Designing a minibinder against a VapC family toxin

The target is a bacterial VapC family toxin from a type II toxin-antitoxin system: MTHLFDTNAWIRAIERPEELTTAASSVIQTAGSAPFGLSAISIYEIGQKARKGKLTLSIPLERWFTIALRAGFVRVFPIDAEIAREANDLPGEFHGDPADRFIVATARKHNLTIITSDGLIRRYSGVTTLW

The starting binder is: MNLEEFMERMEEIIEELFEKSGGDEEEKEDILKMLKRMEKKNKRQQKVMAIILISYARSFFSEISEEDRKRLSKRLEEVKKRFLQ

Modelled complex:
């Protein structure tokens, strides 16, 4: 495992692959059987966006999760005590919201490149990103 | 393999996986809708969707007999090779 999706990149891969860059698409096509990391916070973010009417999916949310998580395409990382502490203690300057901090902390712990279009994450020197 | 052949072969595999696993009919209909959406995508997008759908199909292998798993896995890998190469 070498890459971790942020929340929006994961949605794009499943729902709107036309919104992926060539680089992100290439990583997905060449991954073989290796899964991508996903933070448990991304599952929370999708649920929140759906409840607020801020997310359009091709199928109902419950079935979307069933399909998206069953695919063996991603491995979900929990937010354990270490990740929760590290999200507050990230080195350098990172001004992302709490969800971004959990995603970055997870990627750092597991030495993963984050697939993300988020400018704050991409500008953060404490993690490698791809888009 | 062209897109039409890929979609037909994948639909057959998905139908059998749901039959052998006793999977939910509504879930099957939703995944078949996602497969159908490939018709509206370009070749790069189709390859991304194919990888996700193939990975989804593999997730059923722990829910079916070893005999069915070996047979369906062989069929799935053939479809993967012929479409993604």
């Amino acid at each position: 495992m070498t890459h971790l999706f942020d929340t929006n990149a994961w949605i794009r891969a499943i729902e709107r692959p036309e919104e992926l860059t060539t680089a992100a698409s290439s990583v997905i096509q060449t991954a073989g059987s290796a899964p991508f990391g996903l933070s448990a916070i991304s599952i929370y973010e999708i649920g929140q966006k759906a409840r607020k009417g801020k997310l359009t999916l091709s199928i109902p949310l419950e079935r979307w999760f069933t399909i998206a998580l069953r695919a063996g395409f991603v491995r979900v990382f929990p937010i354990d005590a270490e990740i929760a502490r590290e999200a507050n203690d990230l080195p350098g300057e990172f001004h992302g919201d709490p969800a971004d901090r959990f995603i970055v902390a997870t990627a750092r712990k597991h030495n993963l490149t984050i697939i993300t279009s988020d400018g704050l994450i991409r500008r953060y020197s404490g993690v490698t990103t791809l888009w | 393999m062209n897109l039409e052949e890929f979609m037909e072969r994948m639909e057959e595999i998905i139908e059998e996986l749901f039959e052998k696993s006793g999977g939910d009919e509504e879930e099957k209909e939703d995944i078949l809708k996602m497969l159908k959406r490939m018709e509206k995508k370009n070749k790069r997008q189709q390859k991304v969707m194919a990888i996700i759908l193939i990975s989804y199909a593999r997730s059923f292998f722990s829910e079916i007999s070893e005999e069915d798993r070996k047979r369906l896995s062989k069929r799935l890998e053939e479809v993967k090779k012929r479409f993604l190469q």

All structures and effects on binding here are computed, and none has been measured in an experiment.

1. What happens with the binder swaps E26D, R37Y and Q45L, when E26 pairs with target R63, R37 with target E15, and Q45 rests on target P17 and E18? Predicted binding is sharply reduced, so the starting design remains the baseline, the best so far. L45 keeps the same neighbours, but D26 hardly reaches R63, and Y37 loses both a salt bridge and a hydrogen bond to E15. Those lost polar links may account for the drop.

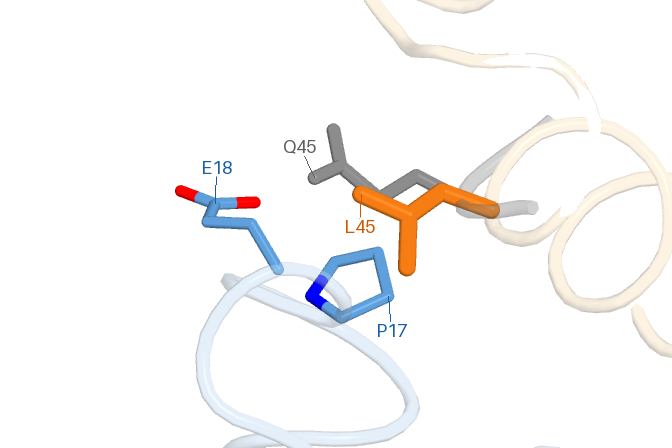
Binder swap Q45L is shown beside target P17 and E18, with the old side chain gray, the new one orange and target residues blue. These views use one predicted model apiece and draw its polar contacts as dashes; the text goes by what most predictions agree on, which may be fewer bonds.

2. Binder V48 sits among target P17, L20, S25 and I28, so how does V48M fare? This swap is predicted to diminish binding greatly. Methionine touches target P17, I28 and Q29 but leaves L20 and S25, suggesting that compact valine fits this hollow better than a longer chain.

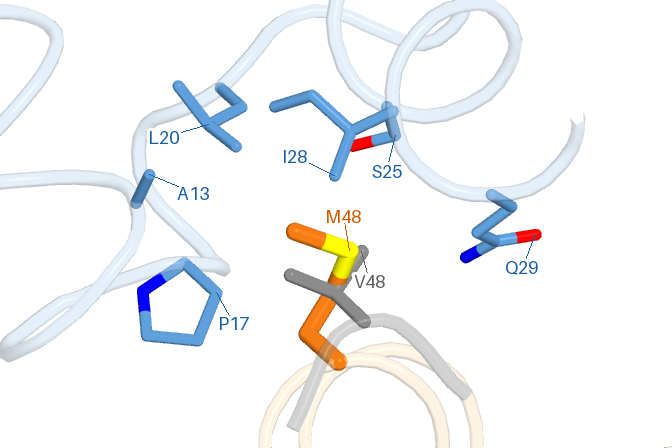
Binder swap V48M appears among target P17, L20, S25, I28 and Q29.

3. What about Q45D with I51V, where the binder's glutamine lies against target P17 and E18 and its isoleucine against target I28 and Q29? Predicted binding is improved, and this variant becomes the baseline. Both positions keep their partners, and D45 adds a hydrogen bond to the backbone of E18, despite their like charges. That bond or the smaller valine could be responsible.

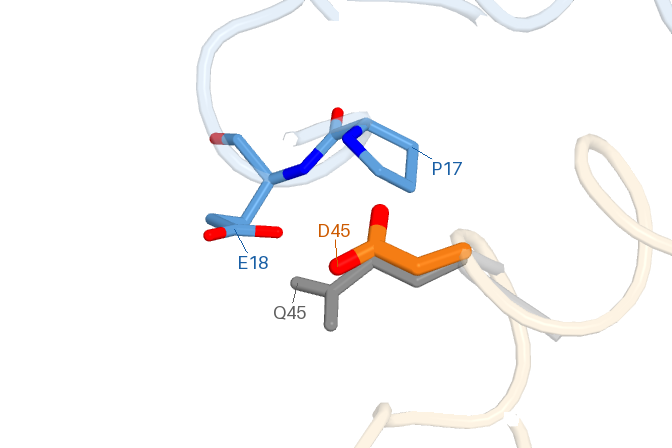
Binder swap Q45D is drawn with target P17 and E18.

4. Binder E27 touches target I67 and R70, D30 meets target I59 and R63, and M49 rests on target P17. What follows from E27A, D30T and M49Q? The variant is predicted to diminish binding steeply and is dropped. Q49 hydrogen-bonds to the target backbone at A13 and I14, and T30 lies against I59 and I67, but the salt bridges from positions 27 and 30 to R70 and R63 vanish. Their loss may outweigh the new bonds.

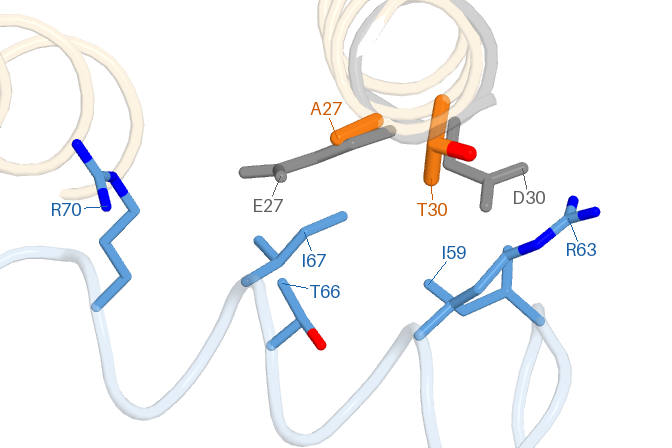
Binder swaps D30T and E27A appear with target I59, R63, T66, I67 and R70.

5. How do Y56F and E63P fare, given that binder Y56 lies across target I67, R70 and A71, and binder E63 pairs with R70? Predicted binding is reduced, and the baseline stands. F56 retains I67 and R70 but loses A71, including a bond between backbones, while P63 makes no lasting contact. Proline removes a salt bridge and may distort the helix, though either swap could be at fault.

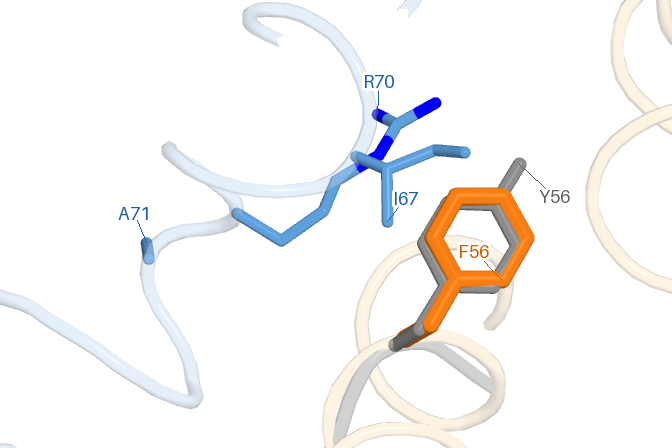
Binder swap Y56F is shown against target I67, R70 and A71.

6. Binder R44 hydrogen-bonds to target L20 and T22 and leans on S25, while binder S55 touches target F73. What do R44F and S55Q do? Together they are predicted to diminish binding severely. F44 contacts target S25 and Q29, and Q55 trades F73 for a bond to the backbone of target G32. A phenyl ring cannot replace arginine's hydrogen bonds, a plausible source of the damage.

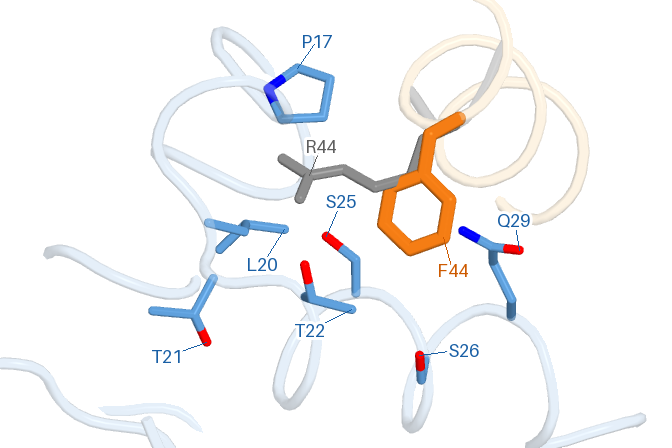
Binder swap R44F appears near target L20, T22, S25 and Q29.

7. What if Y56K alone replaces the binder ring that covers target I67, R70 and A71? Predicted binding is greatly reduced. The binder can no longer be placed reliably, so there are no new contacts to read. Lysine probably sacrifices nonpolar packing while bringing a positive charge close to R70.

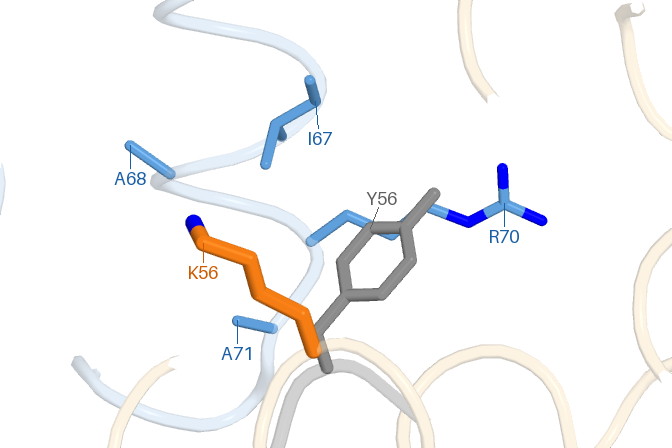
Binder swap Y56K is drawn beside target I67, A68, R70 and A71.

8. Binder D30 touches target I59 and pairs with R63, and binder M34 meets target I67. What comes of D30W with M34W? Predicted binding is essentially unchanged, and neither swap is kept. W30 lies on I59 and I67, while W34 hydrogen-bonds to the backbone of target I14. These contacts may roughly repay the lost salt bridge.

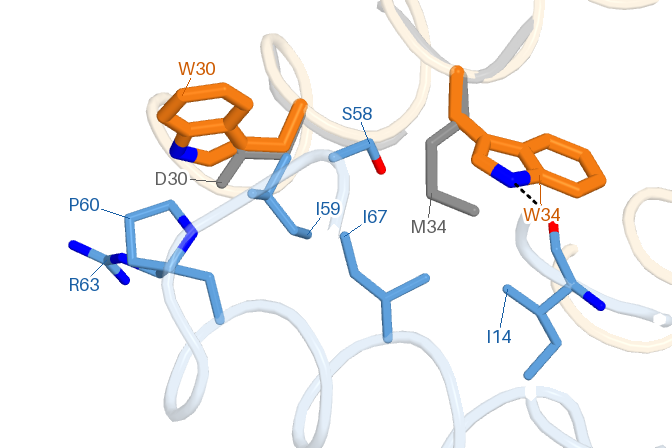
Binder swaps D30W and M34W appear with target I14, I59, R63 and I67.

9. What should we expect from K41F and I52V, when the binder's loop lysine pairs with target E18 and its isoleucine touches target A13, I14 and F73? The pair is predicted to boost binding and joins the baseline. F41 settles on target P17, V52 keeps I14 and F73, and binder V48 now reaches A13. Aromatic rings often sit well against proline, although the smaller residue at 52 may also help.

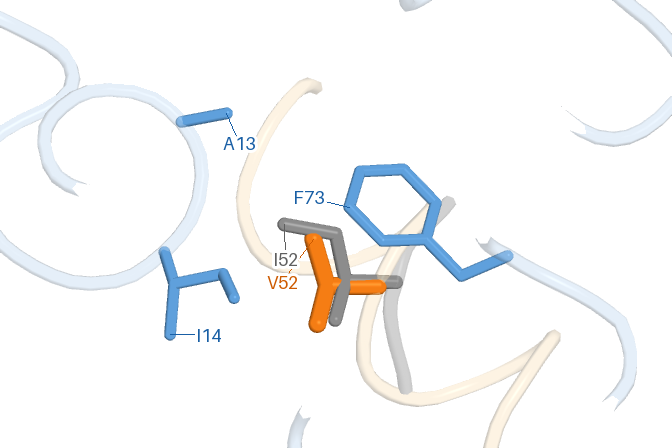
Binder swap I52V is shown with target A13, I14 and F73.

10. Binder R44 now contacts target P17, L20, T22, S25 and Q29, while binder Y56 touches target I67 and shares target R70 with binder F60. How do R44F, Y56R and F60L turn out? Predicted binding is heavily reduced, with no dependable placement of the binder. Lost hydrogen bonds at 44 and a positive charge near R70 would fit earlier variants, but the part played by F60L is unknown.

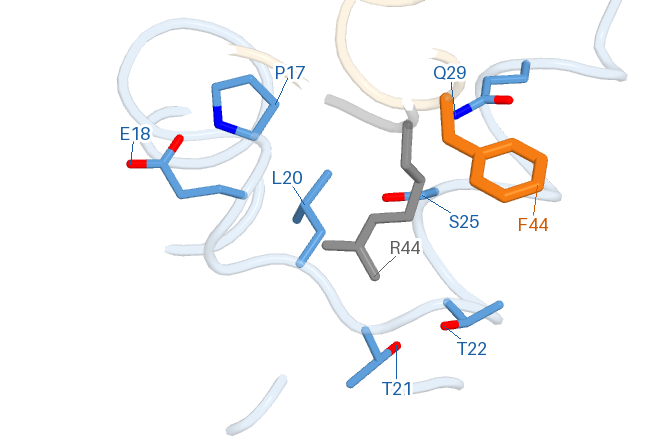
Binder swap R44F is drawn among target P17, L20, T22, S25 and Q29.

11. With binder F41 on target P17 and binder E63 paired with target R70, what is the effect of F41L and E63L? They are predicted to diminish binding markedly. L41 still touches P17, but binder M49 loses it, and L63 only grazes R70. Both variants that remove the E63 salt bridge suffer, which hints that it matters, though neither isolates it.

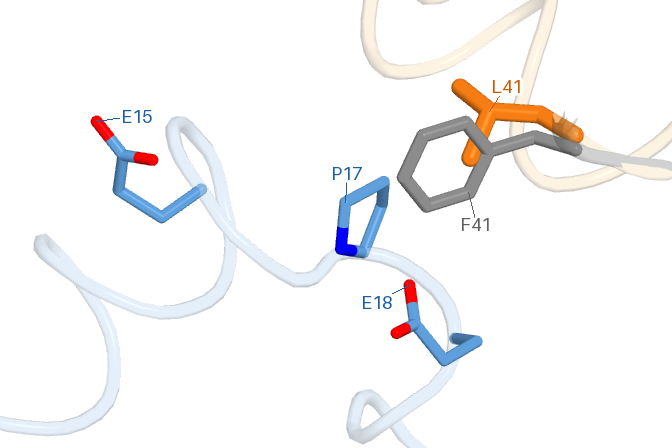
Binder swap F41L appears beside target E15, P17 and E18.

12. What of E27D and Y56I, where binder E27 only brushes target R63, T66, I67 and R70, and Y56 rests on the last two? Predicted binding is about the same, so the baseline stays. D27 skims T66, and I56 holds both I67 and R70. Nonpolar bulk at 56 may therefore suffice without a ring, at least in this pairing.

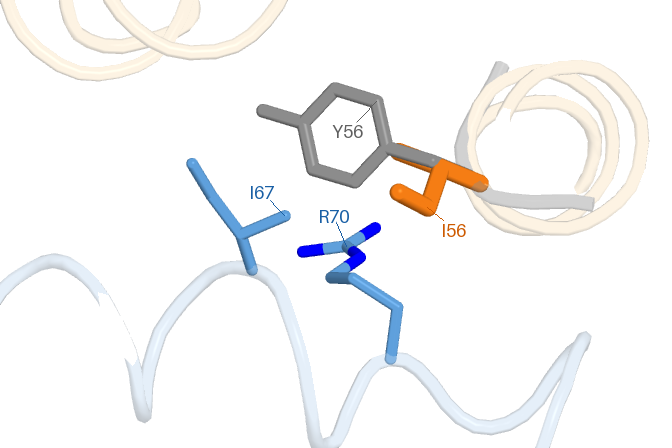
Binder swap Y56I is shown next to target I67 and R70.

13. How do R44K and D45Q play out, given binder R44's bonds to target P17, L20, T22 and Q29, and binder D45's place against target P17 and E18? Predicted binding is strongly reduced. K44 keeps only target T22 and S25, while Q45 retains its neighbours. Lysine apparently cannot reproduce the bonding of arginine's broad tip, although undoing the earlier swap at 45 may contribute.

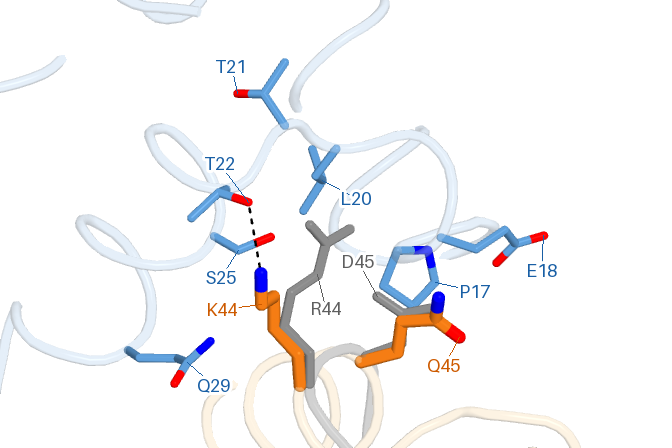
Binder swaps R44K and D45Q appear with target P17, E18, L20, T22, S25 and Q29.

14. Binder S55 sits against target G72 and F73, so what does S55W bring? Predicted binding is practically unchanged, and serine stays. Tryptophan keeps those neighbours and adds target S33, A34, P35 and A71, while binder V52 loses target I14. There seems to be room here, but the contacts do not explain why filling it gains nothing.

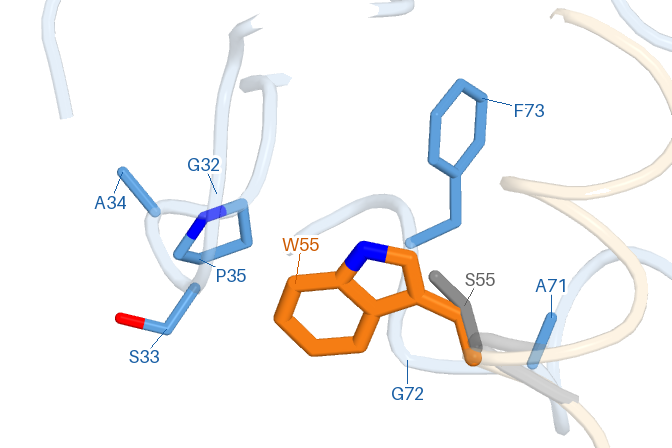
Binder swap S55W is drawn with target S33, A34, P35, A71, G72 and F73.

15. What happens when E26Q neutralizes the binder glutamate paired with target R63? The swap is predicted to boost binding and enters the baseline. Q26 lies against R63 without a salt bridge. Perhaps glutamine keeps the reach that aspartate lacks while costing less than a charged group to draw out of water.

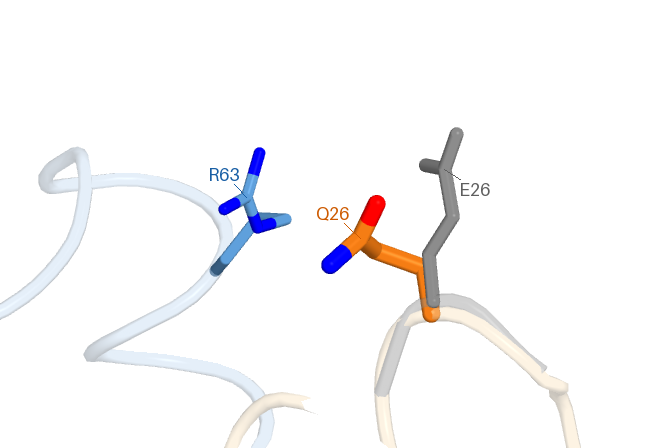
Binder swap E26Q is shown beside target R63.

16. Binder R9, K33 and K43 have no persistent contact with the target, so what do R9E, K33F and K43R do? Predicted binding is improved, and all three are kept. F33 rests on target S58 and I59, and binder V52 regains target I14, while E9 and R43 still lack stable partners. The ring's new packing is the likeliest explanation, but the charge changes could also matter.

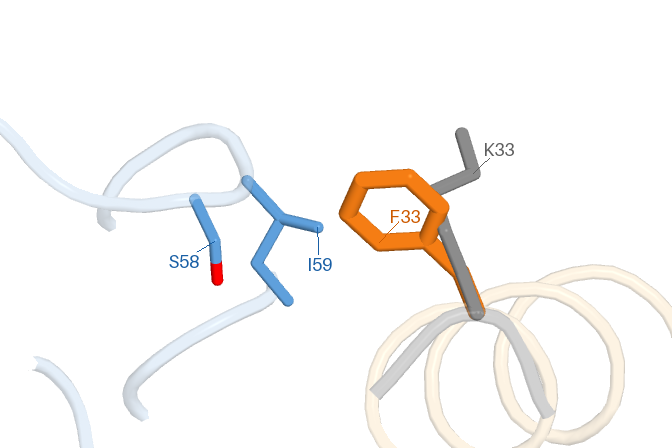
Binder swap K33F appears against target S58 and I59.

The best design carries R9E, E26Q, K33F, K41F, K43R, Q45D, I51V and I52V, and its predicted binding is greatly improved over the start: MNLEEFMEEMEEIIEELFEKSGGDEQEKEDILFMLKRMEKFNRRDQKVMAVVLISYARSFFSEISEEDRKRLSKRLEEVKKRFLQ

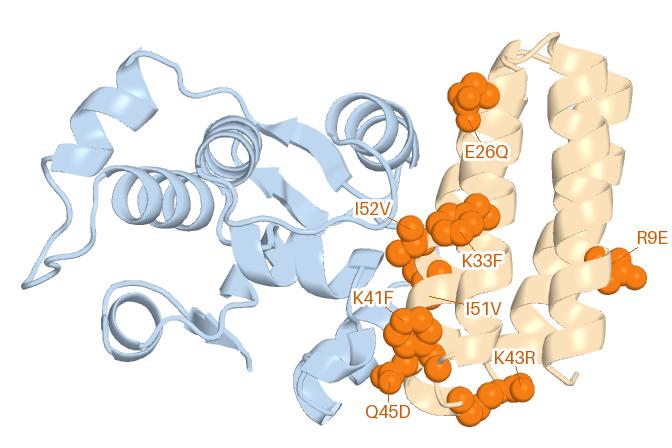
The whole final complex shows the target in pale blue and the binder in pale orange, with side chains that differ from the start as orange spheres.

What, then, does this target want? Along the binder's third helix, the predictions favor compact nonpolar side chains against target I14, P17, I28 and F73: valine at 48 most clearly, and at 51 and 52 on the evidence of paired swaps. They also favor arginine at 44 for bonds to target L20 and T22, aspartate at 45, and tyrosine or isoleucine at 56 against target I67 and R70.

Around that core, the favored binder has phenylalanine at 41 on target P17 and at 33 on target S58 and I59, with neutral glutamine at 26. It keeps salt bridges from binder D30, R37 and E63 to target R63, E15 and R70, although none is tested alone. The predictions argue against methionine at 48, a positive charge at 56 and replacing R44, even with lysine, and they show no clear reward for tryptophan at 55 or at 30 and 34 together.